Client: Which surface of the target, an Hpt domain-containing protein, does this 94-residue minibinder cover?

The target sequence: MPVPPNTPGPQSQQSPIVSEFASDPDMAELVALFVQEMPARLASLKASWQSQELSEVQRLAHQIKGASGGYGFSQVGSAAAALEKSLIALSEGSSRSSTDELRSKFDELISLCQRVRT

The starting binder: SRRERRRRLLDELEREMRRFRARGGSPDDISGLVRVIRLASRLAREFKISDLREYLSERARPLARAWSEGDPDEGLEPFLDELERRVRRFRRRV

A model of the two together, with the target as the first chain:
Amino acid sequence: MPVPPNTPGPQSQQSPIVSEFASDPDMAELVALFVQEMPARLASLKASWQSQELSEVQRLAHQIKGASGGYGFSQVGSAAAALEKSLIALSEGSSRSSTDELRSKFDELISLCQRVRT
Amino acid sequence: SRRERRRRLLDELEREMRRFRARGGSPDDISGLVRVIRLASRLAREFKISDLREYLSERARPLARAWSEGDPDEGLEPFLDELERRVRRFRRRV
């Protein structure tokens, strides 16, 4: 039962984030669908960030902002909005956001997305 | 009162449907669509409207899924029209 010694795991799963609608039976299937799709959204976010495709990161953050708000994950939505806002400002030449600030917002969004559960 | 709750929920749902249509049903406006579906689902559950619950189960979830995947569904307007008809029919029953 040896565990590979060189597999850095994200420290991600201790504080699950559940929907504000978690006790709403009328939302259960929609919430589950959103949670089900999150790994694919995360993979796309990470790939776009790695490739420095910031306009694609902006687009993906926008989608996560809208969907998260609709499905009752306001903390995720707020993190996505913060990242999107910084990226829009950067693309318009109206922001001095540092690389560190942008990375911090990206990392926060990734961390929150990894924690969503039904 | 139960009648007061019913009237408020019906008014809220109809208001939310009008607001959603007024924004043009943008492909990125998944929040508006989900709010409409949530209010309609609550109405169906709280007042035991079985045919509305079944309609929502068959039509609303695939629509919301398509929108959340960035693939707006051309069936949105028929969905809203039919939902509106069902809400009006229910309101007249009371």

Consultant: Its second and third helices lie across a mostly helical face. The target offers a hydrophobic patch around Met27, Leu30 and Leu33, bordered by acidic Asp26, Glu29 and Glu37. Nearby, its small Gly66, Ala67 and Gly70 leave backbone accessible beside Tyr71. All structures and binding effects here are computed, not measured.

Client: Each round is compared with the reference, the best design so far. What about leucine in place of the binder's Ile30, alanine in place of Val34, aspartate in place of Arg42 and glycine in place of Arg65?

Consultant: That ranks far lower, with no reliable binding pose. Ile30 and Val34 originally cover the target's glycine-rich patch, and Arg65 pairs with its Glu37, but the blame cannot be divided among the replacements.

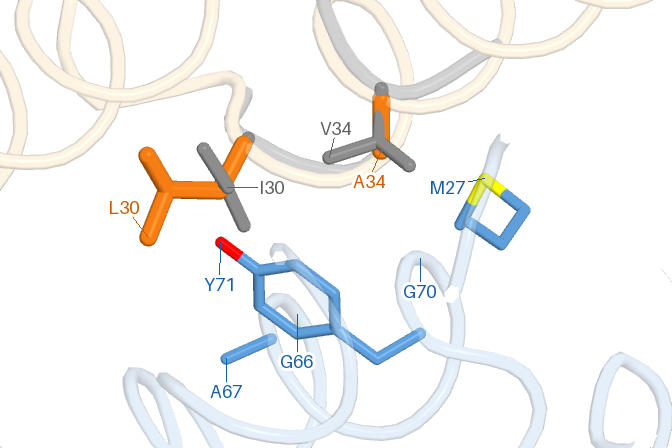
Leucine in place of Ile30 and alanine in place of Val34 are overlaid on the earlier pose near target Met27, Ala67 and Tyr71, with old side chains gray, new ones orange and target residues blue. Throughout, dashed lines are the polar contacts of just the one model drawn; a bond that most other predictions lack is treated as absent in the text.

Client: And serine in place of Arg38?

Consultant: Computed binding goes down. This second-helix arginine rests against target Phe21 and Met27, probably beyond serine's reach, and the variant's placement is uncertain.

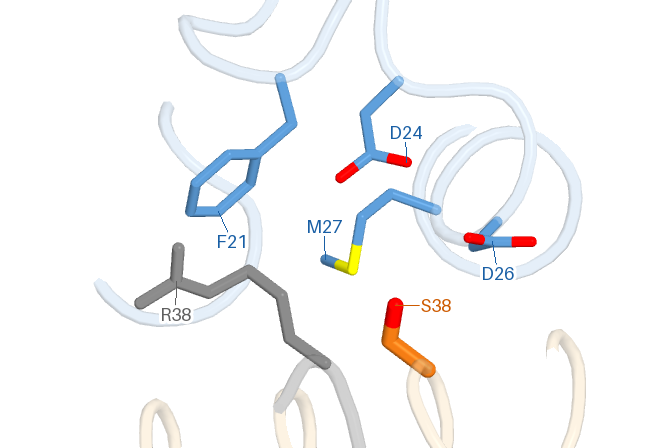
Serine in place of Arg38, near target Phe21 and Met27.

Client: Glycine in place of Arg38?

Consultant: It also ranks lower, again without a dependable pose. Both results suggest that the long side chain matters for covering target Phe21 and Met27.

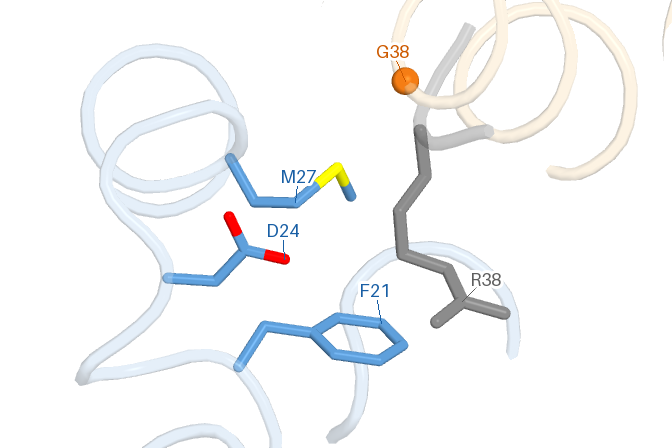
Glycine in place of Arg38, near target Phe21, Asp24 and Met27.

Client: What does glutamate in place of Ile30 do?

Consultant: It is predicted to bind far better and becomes the reference. Isoleucine simply lies against target Gly66 and Ala67. Glutamate keeps the Ala67 contact, forms a salt bridge with target Arg41 and hydrogen-bonds to Tyr71. Its second-helix neighbour Ser31 also gains hydrogen bonds to the target's backbone. This patch apparently rewards well-placed polar groups.

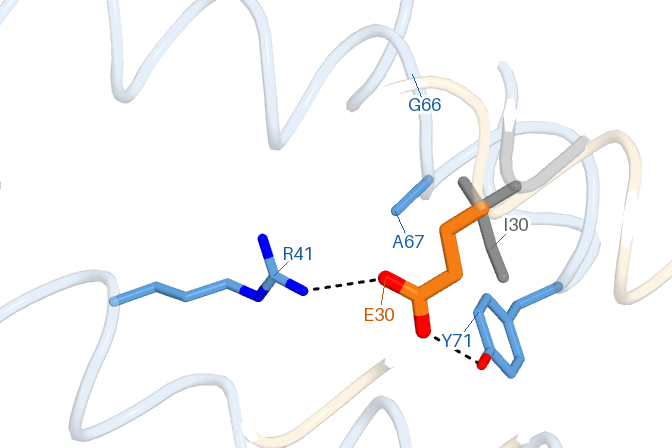
Glutamate in place of Ile30, with target Arg41, Ala67 and Tyr71.

Client: Glutamate in place of Asp28?

Consultant: The ranking is about level, so aspartate stays. Either loop residue touches target His62, and the longer one adds a hydrogen bond without evident benefit.

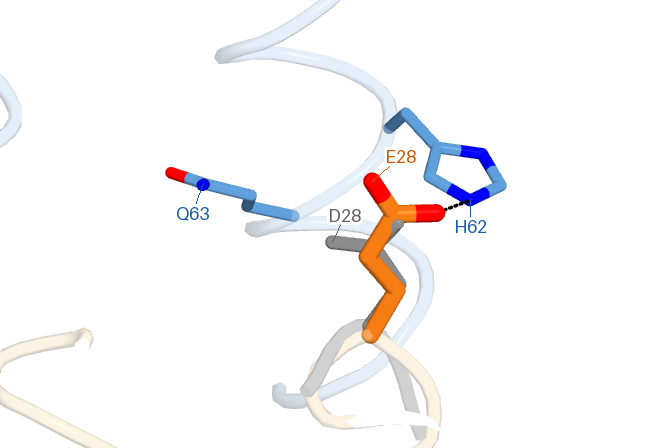
Glutamate in place of Asp28, beside target His62 and Gln63.

Client: How about leucine in place of Val34?

Consultant: That ranks lower. Leucine keeps target Gly70 and Tyr71 but loses Met27, while the binder's Glu30 salt bridge and a Ser31 hydrogen bond disappear. The extra bulk may disturb this close-fitting stretch of the second helix.

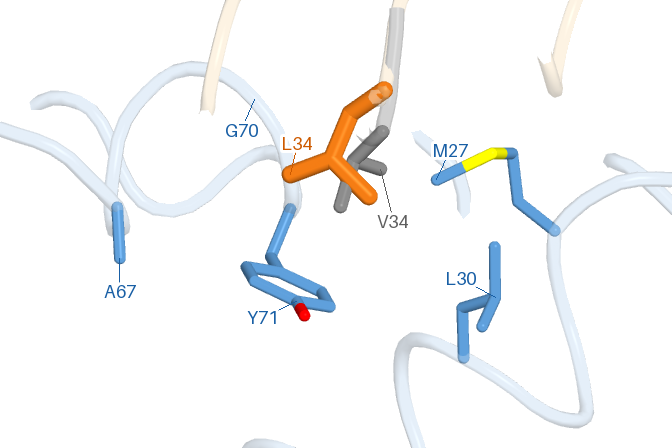
Leucine in place of Val34, among target Met27, Gly70 and Tyr71.

Client: Glutamate in place of Arg65?

Consultant: Computed binding hardly moves, and arginine stays. Both side chains reach from the third helix to target Leu33. Arginine has no salt bridge in this reference, which may explain why reversing the charge is tolerated, even near target Glu37.

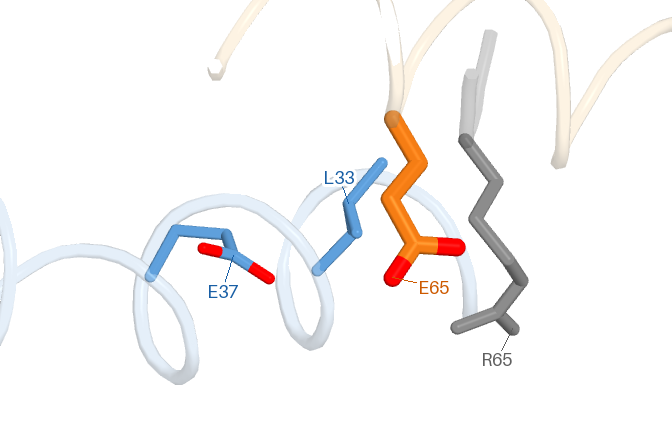
Glutamate in place of Arg65, near target Leu33 and Glu37.

Client: Phenylalanine in place of Ser41?

Consultant: It ranks higher and is carried forward. This second-helix position meets target Asp26 either way, but its surroundings rearrange. Binder Arg45 takes over from Arg38 and Arg42 in pairing with target Asp24, Arg53 gains a salt bridge to target Asp26, and Val34 leaves target Met27. The benefit may be indirect.

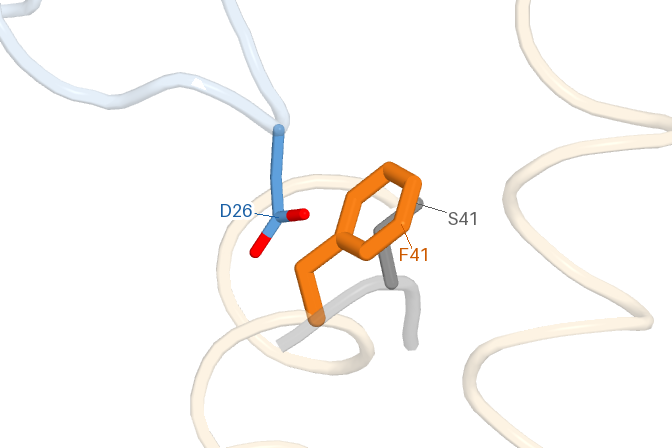
Phenylalanine in place of Ser41, beside target Asp26.

Client: Then asparagine in place of Phe41?

Consultant: It is predicted to bind about equally, so phenylalanine remains. Asparagine still touches target Asp26 and hydrogen-bonds to its backbone, perhaps helping to offset the loss of the new Arg45 and Arg53 salt bridges. A ring seems inessential.

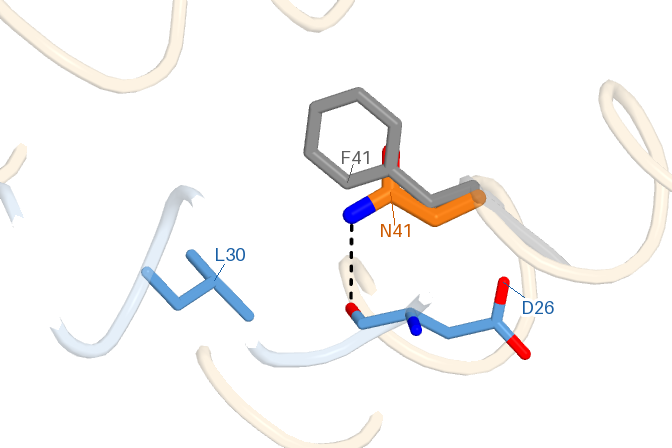
Asparagine in place of Phe41, near target Asp26 and Leu30, with the old binder overlaid on the new pose.

Client: What about tyrosine in place of Phe41, lysine in place of Arg45, valine in place of Ala60 and histidine in place of Arg61?

Consultant: Computed binding goes down sharply. Tyrosine adds contact with target Leu30, which valine, like alanine, only grazes. The arginines' salt bridges to target Asp24, Asp26 and Glu29 vanish, along with some Ser31 hydrogen bonds. These losses are plausible causes, though none is isolated.

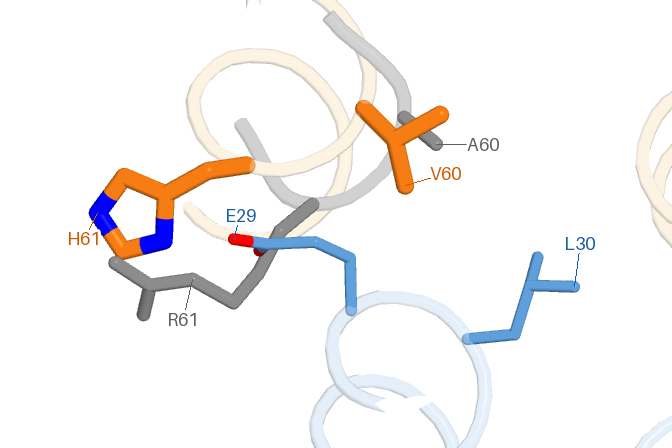
Histidine in place of Arg61 and valine in place of Ala60, near target Glu29 and Leu30, with the old binder overlaid on the new pose.

Client: Histidine in place of Ser31, glutamate in place of Phe41, asparagine in place of Arg45 and lysine in place of Arg53?

Consultant: This round ranks far lower and yields no trustworthy pose. Histidine may crowd the target backbone that serine bonds to, while the other replacements could weaken the charge match with target Asp24 and Asp26.

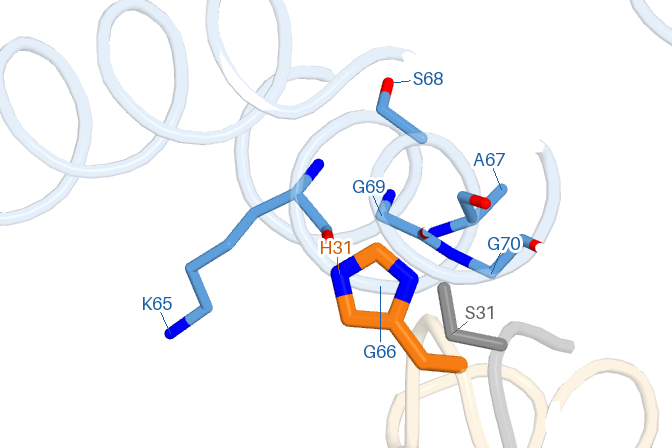
Histidine in place of Ser31, overlaid on the earlier pose near target Gly66, Ala67 and Gly70.

Client: Tyrosine in place of Phe41, alone?

Consultant: It ranks about the same, and the reference stands. Both rings lie against target Asp26, so tyrosine alone is unlikely to explain the earlier combination's fall.

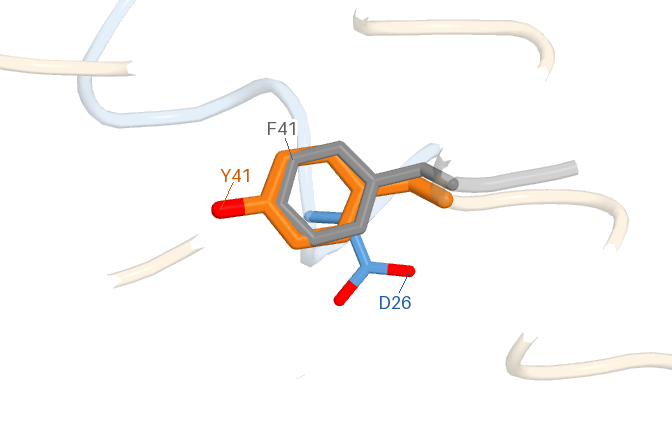
Tyrosine in place of Phe41, beside target Asp26.

Client: Alanine in place of Ser31?

Consultant: The design is predicted to bind far worse. Serine hydrogen-bonds to the backbone of target Gly66, Ala67 and Gly70, whereas alanine merely touches Gly66. Since only a hydroxyl is removed, that group looks like an anchor.

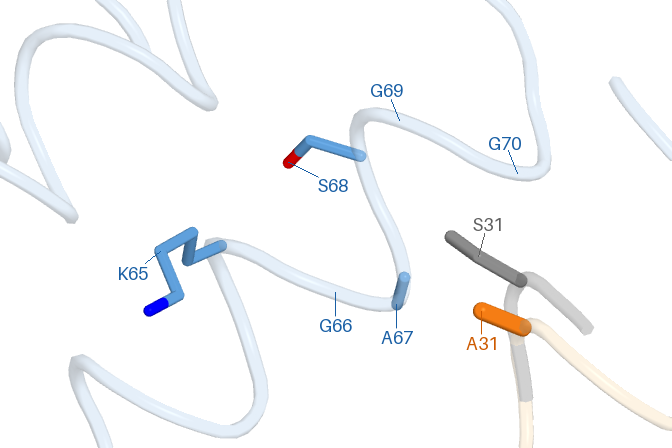
Alanine in place of Ser31, facing target Gly66, Ala67 and Gly70.

Client: Tryptophan in place of Arg53?

Consultant: It ranks much lower. The third helix gives up a salt bridge to target Asp26, and tryptophan finds no lasting partner. Binder Arg45 also loses target Asp24. Gains along the second helix apparently cannot compensate.

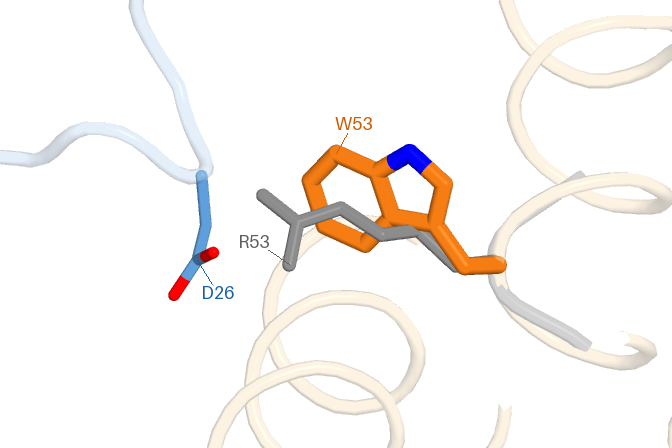
Tryptophan in place of Arg53, near target Asp26, with the old binder overlaid on the new pose.

Client: And tyrosine in place of the binder's Ser68?

Consultant: Computed binding goes down steeply. A third-helix hydrogen bond to target Glu37 gives way to a ring against target Arg41. The binder shifts, possibly to accommodate the bulk, and loses Ser31's bond to target Ala67 and Arg38's contact with target Phe21.

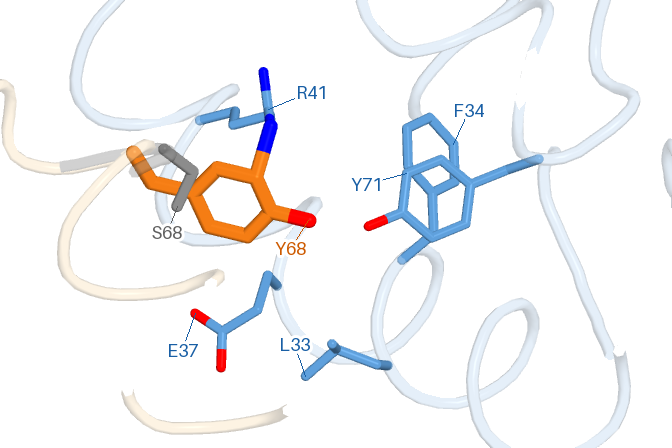
Tyrosine in place of Ser68, near target Glu37 and Arg41, with the old binder overlaid on the new pose.

Client: Methionine in place of the binder's Leu33?

Consultant: Computed binding goes up, making this the reference. Neither side chain at this second-helix position consistently touches the target, and binder Arg61 loses its packing against target Glu29. The contacts do not explain the gain.

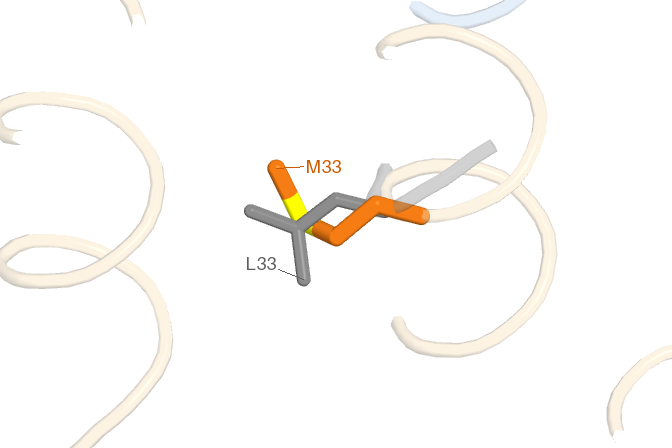
Methionine in place of binder Leu33, with no target residue near enough to show.

Client: Tyrosine in place of Glu30, valine in place of Ile37, arginine in place of Ala60 and threonine in place of Ala64?

Consultant: Together they rank far lower, with no convincing placement. Glutamate's hydrogen bond to target Tyr71 is removed, and larger residues replace the alanines near target Leu30. Lost bonding or crowding could be responsible.

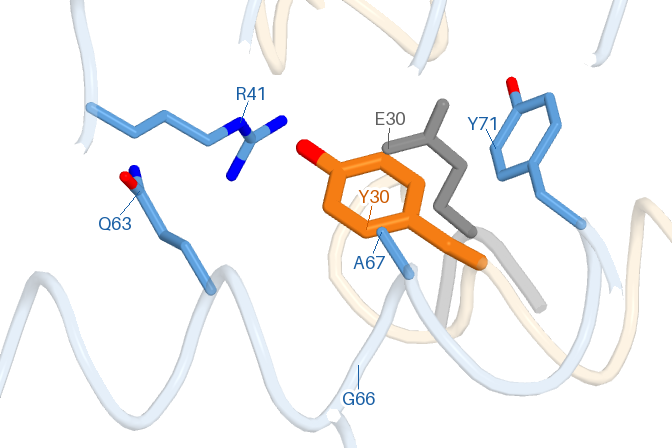
Tyrosine in place of Glu30, overlaid on the earlier pose near target Arg41, Ala67 and Tyr71.

Client: Leucine in place of Phe41?

Consultant: That is predicted to bind worse. Leucine keeps target Asp26 and adds Leu30, but binder Ala60 loses Leu30, and Glu30 loses its backbone bond to target Gly66. Given that asparagine is tolerated, shape may matter more here than hydrophobicity.

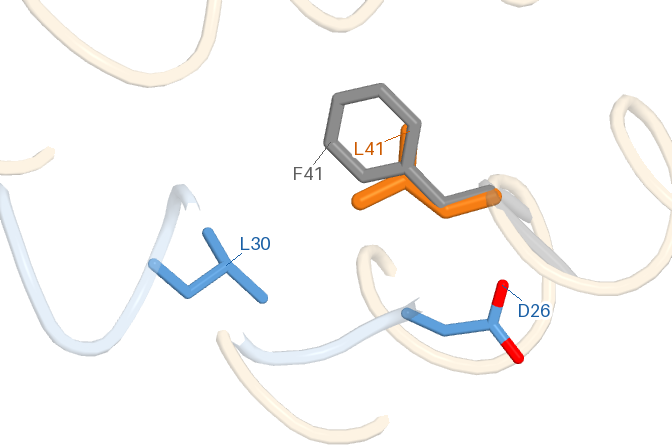
Leucine in place of Phe41, near target Asp26 and Leu30, with the old binder overlaid on the new pose.

Client: What about phenylalanine in place of Ile37, serine in place of Ala64, alanine in place of Ser68 and glutamine in place of the binder's Gly70?

Consultant: The combination ranks higher and is kept. Phe37 and Ser64 turn glancing contacts into packing against target Leu30 and Leu33, respectively. Ala68 meets target Arg41 as well as Glu37. In the loop, where glycine has no stable partner, Gln70 hydrogen-bonds to target Arg59 and touches Leu60 and Gln63. The pose shifts, costing Glu30 and Ser31 some bonds to the target's backbone. Broader coverage may outweigh that, but no single replacement can be credited.

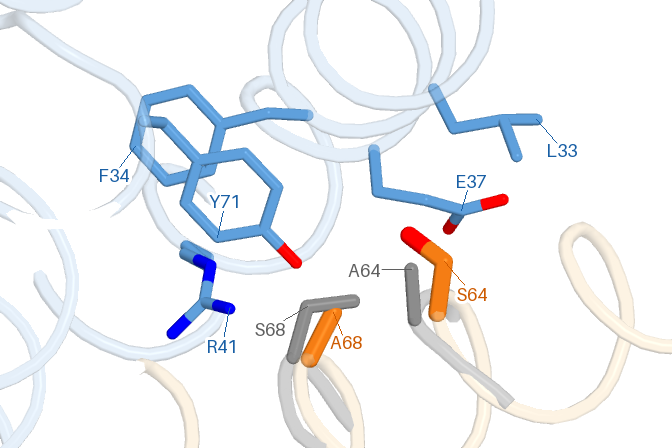
Serine in place of Ala64 and alanine in place of Ser68, near target Leu33, Glu37 and Arg41, with the old binder overlaid on the new pose.

Client: Which design is best overall?

Consultant: That one, which is predicted to bind far better than the start and has a confidently modelled interface. It carries Glu30, Met33, Phe37, Phe41, Ser64, Ala68 and Gln70.

Its sequence: SRRERRRRLLDELEREMRRFRARGGSPDDESGMVRVFRLAFRLAREFKISDLREYLSERARPLSRAWAEQDPDEGLEPFLDELERRVRRFRRRV

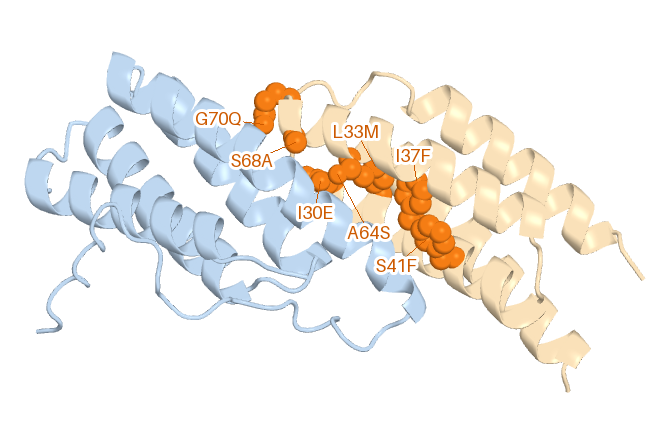
The whole final complex, with the target pale blue, the binder pale orange and side chains that differ from the start as orange spheres.

Client: So what does this target want from a binder?

Consultant: The predictions favor glutamate at binder position 30, reaching target Arg41 and Tyr71, and serine at 31, bonding to exposed backbone. They prefer compact valine at 34 and long arginine at 38, with arginines such as Arg53 and probably Arg45 facing the target's acidic edge. Position 41 accepts phenylalanine, tyrosine or asparagine. Met33 helps for unclear reasons, and Phe37, Ser64, Ala68 and Gln70 are supported only as a set.

They argue against removing the hydroxyl at 31, shortening 38, or placing leucine at 34 or 41, tryptophan at 53 or tyrosine at 68. An added contact seems worth little unless the interface as a whole accommodates it.